The target was a corrinoid adenosyltransferase from Alteromonadaceae. Its site was a largely helical surface, with aromatic and aliphatic side chains among polar and charged ones, and the binder was a 64-residue minibinder that met it with two helices. All structures and binding outcomes here were computed, and none was measured.

Target sequence: MKIYTRTGDKGSTQIYADKAVRVDKDDLVVQSYGDMDELNSHIGLLAAHVTDKHKPMLQDIQRNLFQAGFAISASSTLTQTDIENLESLIDNITRQMPPNTSFVLPGGSKAAAQAHVCRAVCRRAERAVISLSKHYDVPEVVHAYLNRLSDFLFTFARFINIEAGVDEVPV

Starting binder: SREELEKEYRNVKAKFTFLSLKFRTFKEQTKGNDSEANQKMHRKFIRWMRERIAQLKELERQLA

Here is the predicted structure of the unmutated complex.
């Protein structure tokens, strides 16, 4: 199969796309894209470390991160329901955990440590998108999703250690 | 007003830049893999990018 080519269009879309990516490397658009792409890659790494039962849920989060990028740039299926799904995941996990937790060091199992890396990267991506939104239109659903995702990743890191029988180290 | 048109132009240009970065990554990751799913996504990218180009051209005309 060929990617569609209409030589009659003279490839004008490709020419515009090539010019558009030639911006300053510290541009807010480039930074926000890069941070969101990095976050998604780290969640992919987390998915490689967790038990198989958690992989589909993490992959759905990765699909939602693609949709967050499309919400900024084009047309997206990301909605308030996707945020509510994260909240449901948090609530379900929280019910399975002890009610009283101390301040703990981010770590434990390899998967939990990676989940904490994902959380930190998610917070950085959120800050980049907030900076972007000071100058350009960004849908509120994107901010809300990244904010709730960092909450989920924190809770999930704690949950992974409990599942693995790995003690967390107090601060 | 001209100020409002210039702001809209910057917004559409930022959206197009973001979309173009995603398109470049998509092309890199799907090089040599022309499945039906990839063909559908490629057509979506092209449609979205053409919409943004049309918006930019119209705004450029109004700002001329």
């Amino acid at each position: 199969m060929k990617i569609y080519t209409r030589t009659g269009d003279k490839g004008s879309t490709q020419i515009y796309a090539d010019k558009a990516v030639r911006v300053d490397k510290d541009d807010l658009v480039v930074q926000s894209y890069g941070d969101m792409d990095e976050l998604n890659s780290h969640i992919g790494l987390l998915a490689a470390h967790v038990t198989d039962k958690h992989k589909p849920m993490l992959q759905d989060i990765q699909r939602n991160l693609f949709q967050a990028g499309f919400a900024i740039s084009a047309s997206s299926t990301l909605t308030q329901t996707d945020i509510e799904n994260l909240e449901s995941l948090i609530d379900n996990i929280t019910r399975q955990m002890p009610p009283n937790t101390s301040f703990v060091l981010p770590g434990g199992s390899k998967a939990a440590a990676q989940a904490h890396v994902c959380r930190a990267v998610c917070r950085r991506a959120e800050r980049a998108v907030i900076s972007l939104s000071k100058h350009y239109d960004v849908p509120e659903v994107v901010h809300a999703y990244l904010n709730r995702l960092s909450d989920f990743l924190f809770t999930f890191a704690r949950f992974i250690n409990i599942e693995a029988g790995v003690d967390e180290v107090p601060v | 007003s001209r100020e409002e048109l210039e702001k809209e132009y910057r917004n559409v240009k930022a959206k197009f830049t973001f979309l173009s970065l995603k398109f470049r990554t998509f092309k890199e990751q799907t090089k040599g893999n022309d499945s039906e799913a990839n063909q559908k996504m490629h057509r979506k990218f092209i449609r979205w990018m053409r919409e943004r180009i049309a918006q930019l051209k119209e705004l450029e005309r109004q700002l001329a």

At the start, the binder's first helix lay against target residues including Ala17, Val29, Tyr33, Phe70 and Ser73. Its second helix reached target Asp9, Thr13, Tyr16, Phe70 and the loop at Ala74 and Ser75. Each variant was made from the best design so far, and every edit refers to a binder position.

## Variant 1: position 27

After Lys27→Arg, predicted binding was essentially unchanged. In the first helix, lysine had hydrogen-bonded to target Gln14; arginine rested against that residue and formed a salt bridge with target Asp18. One polar contact apparently replaced another of similar worth, and the starting design was kept.

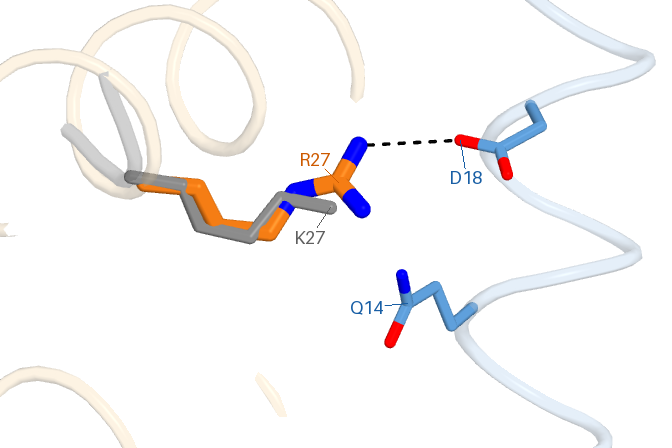
Lys27→Arg near target Gln14 and Asp18, with the old side chain gray, the new one orange and target residues blue. Here and below, any dashes link polar atoms that lie close in one sampled model; a bond that most other predictions lack is treated as absent in the text.

## Variant 2: positions 17 and 44

Thr17→Ile with Lys44→Leu was predicted to make a looser binder than the starting design. Isoleucine added target Ala20 and Asp24 to the existing Val29 contact, while position 44 had no lasting contact either way. Binder Asn11 lost a hydrogen bond to target Asp137, but the decline could not be assigned to either edit.

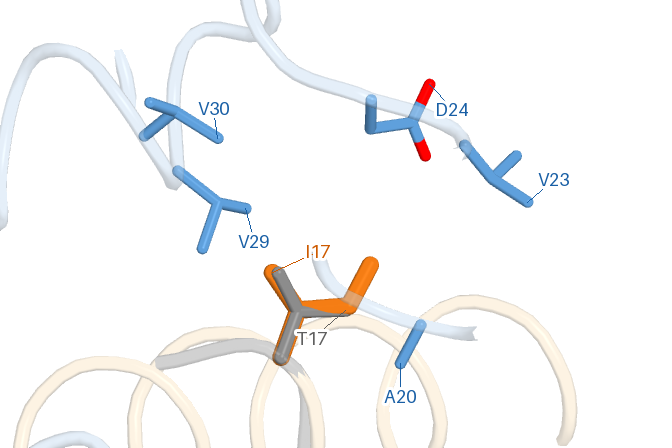
Thr17→Ile among target Ala20, Asp24 and Val29.

## Variant 3: position 22

On this prediction, Lys22→Met made binding much stronger. Lysine had lain against target Tyr33, Gly69 and Phe70; methionine kept these and reached Phe66, while binder Leu19 gained contact with target Ser73. A flexible, uncharged chain probably suited this aromatic pocket because it avoided the cost of burying a charge. The edit was carried forward.

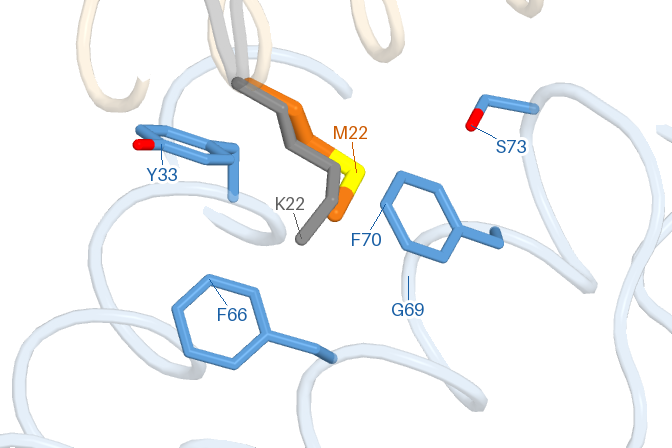
Lys22→Met among target Tyr33, Phe66, Gly69 and Phe70.

## Variant 4: positions 17 and 48

Thr17→Ile and Trp48→Ala, placed in the best design so far, left modelled binding where it was. Isoleucine gave up a hydrogen bond to target Asp24 and gained contact with Ala20. Alanine lost nearly all of tryptophan's packing against target Phe70, Ala74 and Ser75. New contacts from binder Leu19, Met41 and Phe45 to the target's Phe66 or Phe70 may have compensated.

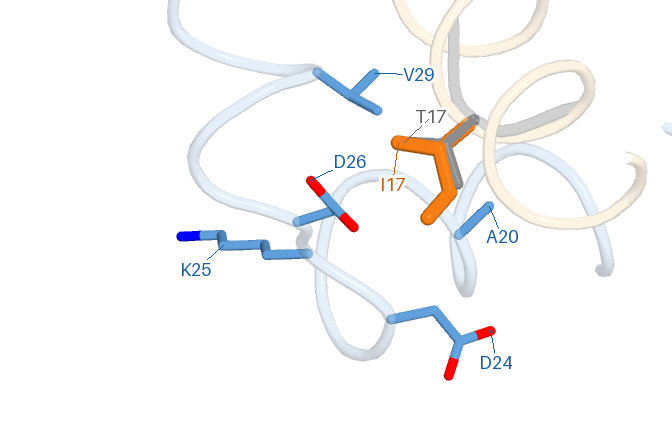
Thr17→Ile beside target Ala20, Asp24 and Val29.

## Variant 5: position 60

Glu60→Tyr matched the best design so far in predicted binding. The second-helix glutamate had only grazed target Tyr16, and tyrosine found no lasting partner, suggesting a peripheral position.

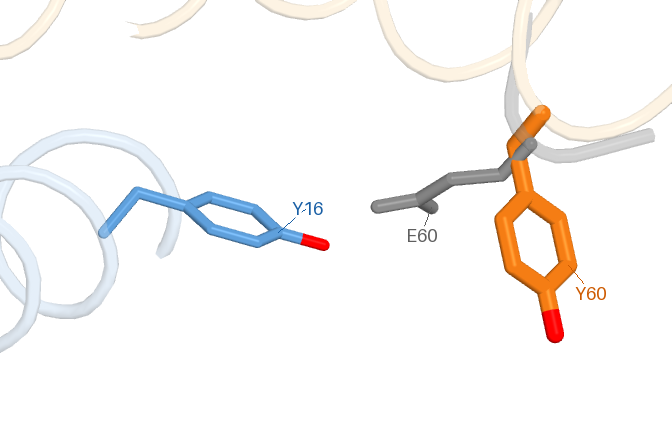
Glu60→Tyr with target Tyr16.

## Variant 6: positions 22 and 50

After Met22→Phe and Arg50→Asn, predicted binding fell sharply. Phenylalanine touched the same target residues as methionine, asparagine traded contact with target Asp9 for a hydrogen bond to Thr13, and binder Trp48 lost target Ser75. A rigid ring may have fitted the pocket poorly, though the contacts alone did not explain so large a loss or separate the edits.

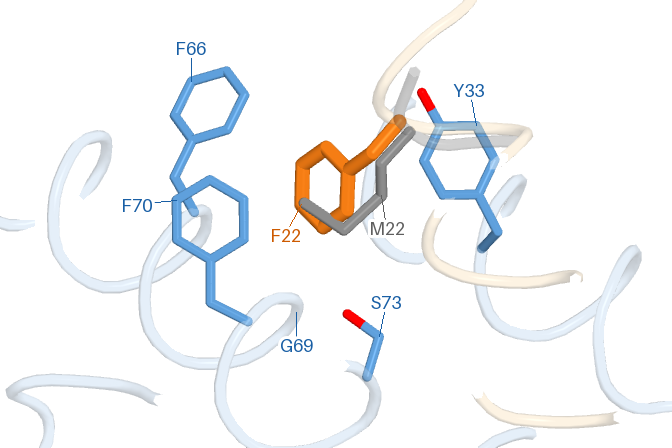
Met22→Phe among target Tyr33, Phe66 and Phe70.

## Variant 7: position 53

Ile53→Phe was expected to bind neither more tightly nor more loosely than the best design so far. Isoleucine had touched target Thr13 and Tyr16 from the second helix, whereas phenylalanine touched only Tyr16. Its broader surface may have offset the missing contact.

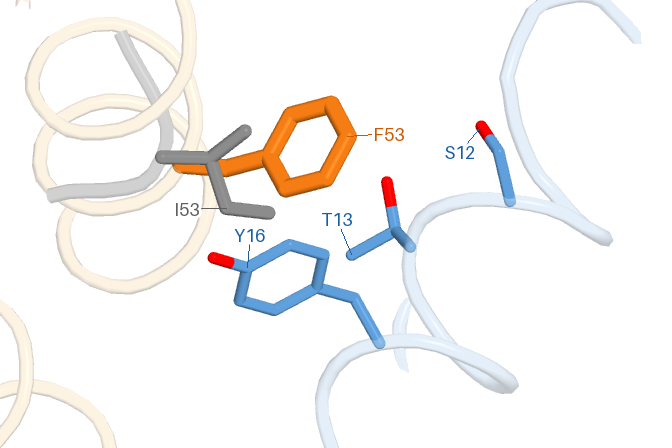
Ile53→Phe near target Ser12, Thr13 and Tyr16.

## Variant 8: positions 11 and 22

As modelled, Asn11→Ile with Met22→Trp made binding much weaker. Isoleucine lay against target Tyr136 but could not replace asparagine's hydrogen bonds to Asp137. Tryptophan kept the pocket's three aromatic partners and lost target Gly69, while binder Arg52 lost its bond to the backbone of target Ala74. Missing hydrogen bonds, excess bulk or both could have been responsible.

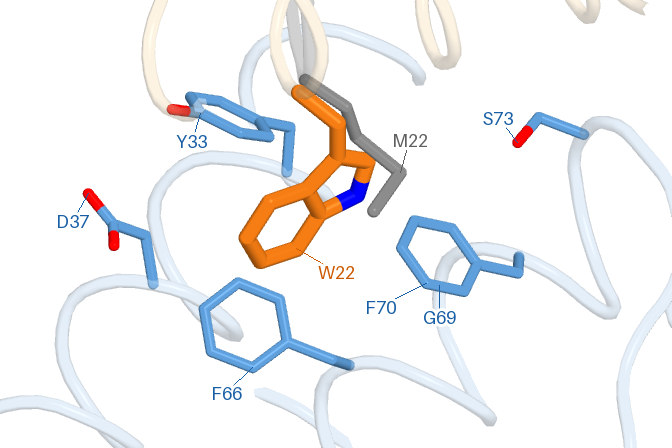
Met22→Trp among target Tyr33, Phe66, Gly69 and Phe70.

## Variant 9: position 56

Introducing Leu56→Phe left computed binding about the same. Leucine had only brushed target Tyr16, and the larger ring made no persistent contact. Binder Arg52 again lost its bond to target Ala74, so that bond appeared dispensable.

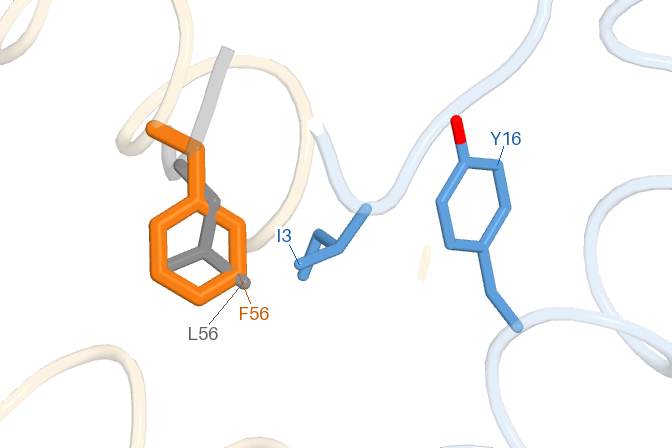
Leu56→Phe with target Ile3 and Tyr16.

## Variant 10: positions 46 and 50

Ile46→Trp with Arg50→Ala stood level with the best design so far in predicted binding. Tryptophan made fuller contact with target Lys10 and Thr13, while alanine lost arginine's contact with target Asp9. Either these second-helix changes cancelled or neither mattered much.

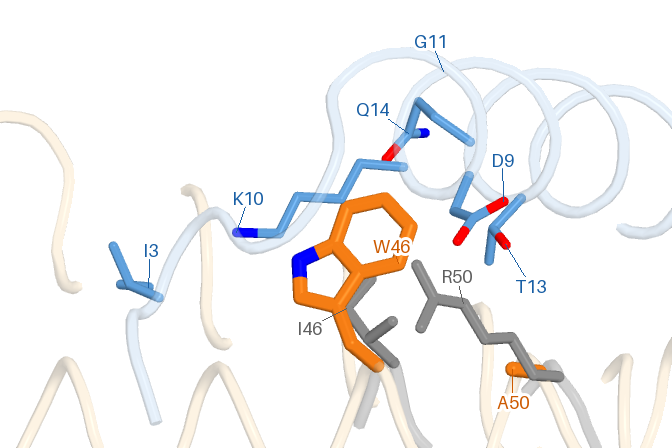
Ile46→Trp and Arg50→Ala near target Asp9, Lys10 and Thr13.

## Variant 11: position 18

After Phe18→Gln, predicted binding was greatly reduced. From the first helix, phenylalanine had spanned target Val29, Ser32, Tyr33, Gly69, Ile72 and Ser73. Glutamine retained only Ile72 and Ser73. A polar amide was probably a poor substitute for a ring bridging two helical stretches of the target.

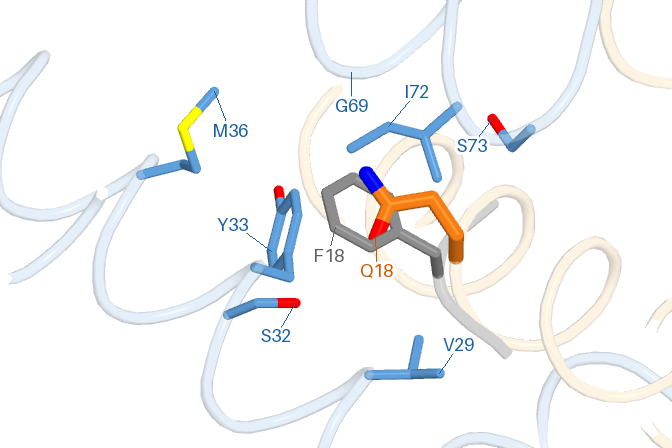
Phe18→Gln among target Val29, Tyr33, Ile72 and Ser73.

## Variant 12: position 22

Met22→Ser was predicted to give a looser binder than the best design so far. Serine scarcely reached target Tyr33 and lost Phe66, Gly69 and Phe70. The short polar side chain presumably left the pocket unfilled, and new polar contacts from binder Trp48 and Arg50 did not make up the difference.

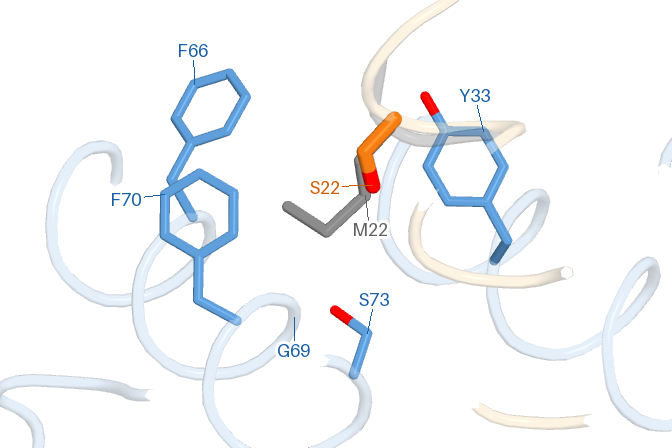
Met22→Ser with target Tyr33, Phe66, Gly69 and Phe70.

## Variant 13: positions 28 and 48

On this prediction, Glu28→Arg with Trp48→Ala made no real difference to binding. Position 28 had no stable target contact with either charge. Alanine again shed most of tryptophan's contacts as binder Leu19 picked up target Phe70, further suggesting that the tryptophan was replaceable.

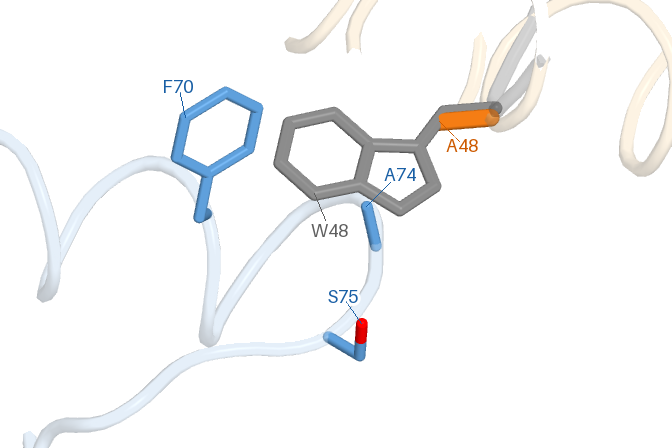
Trp48→Ala near target Phe70, Ala74 and Ser75.

## Variant 14: positions 14 and 21

Ala14→Ile and Leu21→Gln, both in the first helix, shifted modelled binding unfavorably. Isoleucine kept target Tyr136 and added Val29, but glutamine lost target Val21 and a backbone hydrogen bond to Tyr33. Binder Asn11 also lost its bonds to target Asp137. Crowding at 14 and polarity on a nonpolar patch at 21 were both plausible causes.

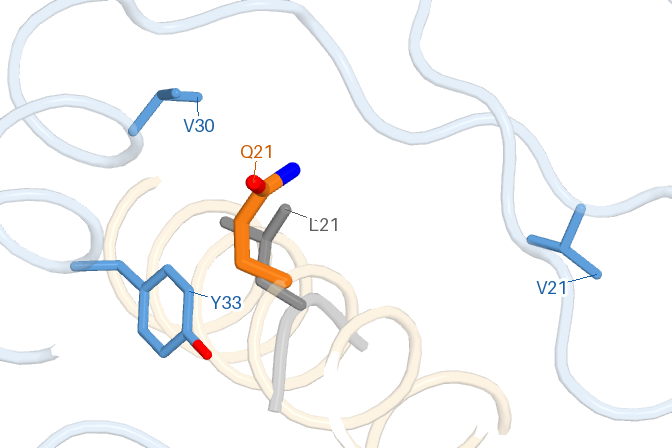
Leu21→Gln among target Val21, Val30 and Tyr33.

## Variant 15: positions 22 and 25

Met22→His with Thr25→Trp fell far short of the best design so far in predicted binding. Histidine lost target Phe66; tryptophan reached that residue but gave up threonine's hydrogen bond to target Tyr33. A polar ring in the pocket or the missing bond may have contributed, but the pair could not be disentangled.

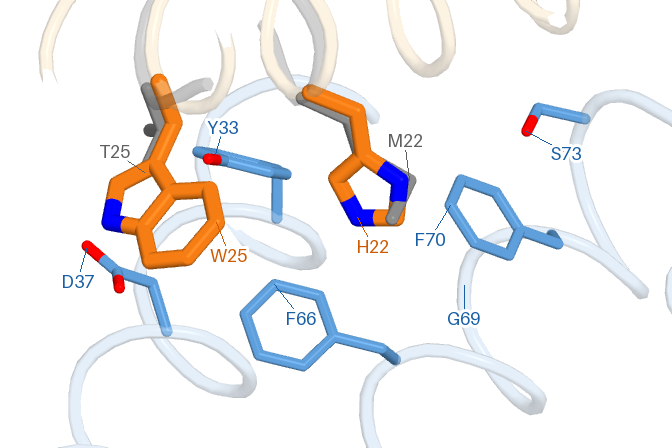
Met22→His and Thr25→Trp near target Tyr33, Phe66 and Phe70.

## Variant 16: positions 18 and 46

After Phe18→Val and Ile46→Lys, computed binding dropped steeply. Valine, like glutamine before it, held only target Ile72 and Ser73, while position 46 remained in marginal contact with target Thr13. Loss of the ring seemed the likelier cause, although it was not isolated here.

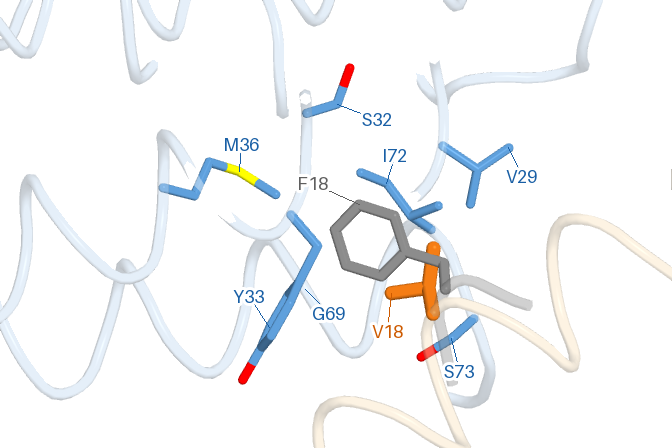
Phe18→Val among target Val29, Tyr33, Ile72 and Ser73.

## Variant 17: position 18

Phe18→Leu was expected to loosen binding relative to the best design so far. Leucine preserved target Tyr33, Gly69, Ile72 and Ser73 but missed Val29 and Ser32. The penalty was milder than with glutamine, consistent with a need for both nonpolar character and reach.

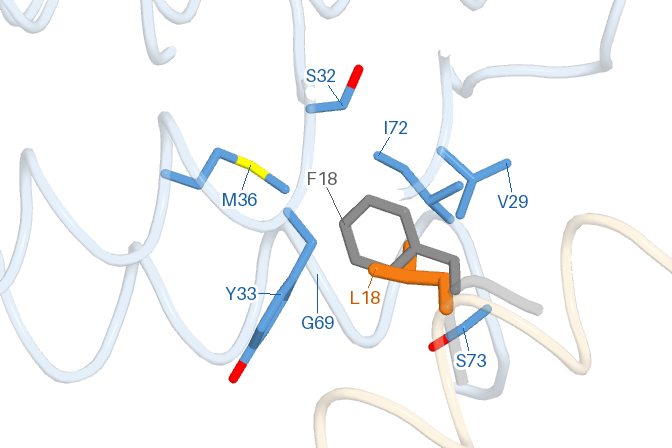
Phe18→Leu among target Val29, Ser32, Tyr33 and Ile72.

## Variant 18: positions 24 and 48

As modelled, Arg24→Tyr with Trp48→Phe made binding stronger. Arginine had only skimmed target Val21, whereas tyrosine settled against Ala17 and Val21 and hydrogen-bonded to both the backbone and side chain of target Asp18. Phenylalanine preserved contact with target Phe70, Ala74 and Ser75. Binder Lys13 gained a salt bridge to target Asp24, though it also approached the like-charged target Lys19. The new contacts pointed toward tyrosine, but neither edit was tried alone. Both were carried forward.

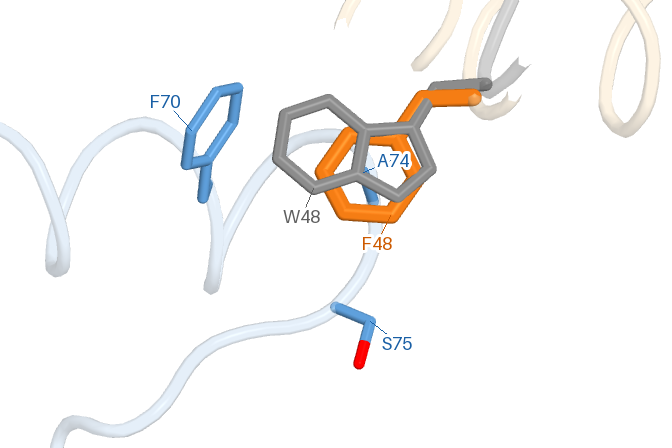
Trp48→Phe near target Phe70, Ala74 and Ser75.

## Variant 19: positions 13 and 22

Lys13→Met and Met22→Arg, placed in the best design so far, greatly weakened predicted binding. Methionine touched target Lys19 and Val23 but forfeited the Asp24 salt bridge. Arginine kept the pocket contacts and bonded to the backbone of target Phe66, yet the binder shifted on the target, losing contacts with its Ala17 and Val21. Returning a charge to the pocket was a plausible cause, though the edit at 13 may have shared in it.

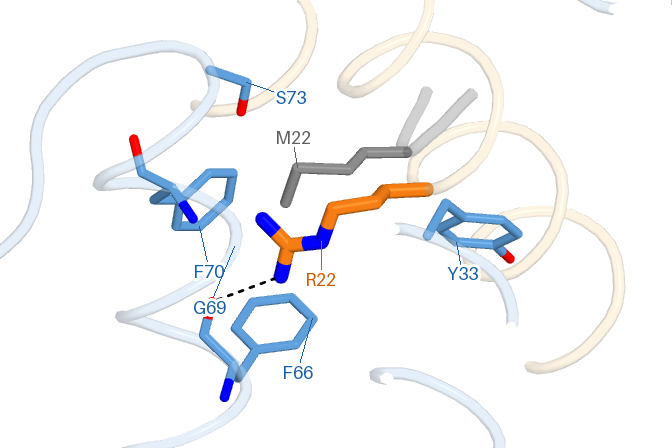
Met22→Arg among target Tyr33, Phe66, Gly69 and Phe70.

## The resulting design

The best design overall was variant 18, carrying Lys22→Met, Arg24→Tyr and Trp48→Phe. It was predicted to bind far better than the start, and its interface was modelled with confidence.

Final binder: SREELEKEYRNVKAKFTFLSLMFYTFKEQTKGNDSEANQKMHRKFIRFMRERIAQLKELERQLA

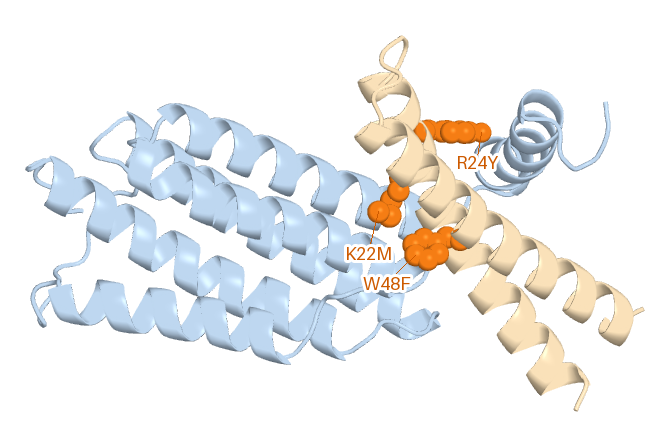
The final complex, with the target pale blue, the binder pale orange and side chains that differ from the start as orange spheres.

## What the target wanted

The predictions favored two nonpolar anchors on the binder's first helix. Position 18 did best with phenylalanine, reaching from target Val29 and Tyr33 across to Ile72 and Ser73. Position 22 did best with methionine, long, flexible and uncharged among target Tyr33, Phe66 and Phe70.

Around these anchors, the predictions favored binder Tyr24 and Phe48 as a pair, the former combining ring packing with hydrogen bonds to target Asp18. Nonpolar Leu21 and hydrogen-bonding Asn11 and Thr25 on the binder looked worth keeping, although each was changed only alongside another edit. Larger aromatics at binder positions 46, 53, 56 and 60 brought no predicted gain.

The main choices to avoid were smaller or polar side chains at 18 and short polar or positively charged ones at 22. Rings at 22 were also suspect: every variant carrying one was predicted to bind much more weakly, though each included a second edit.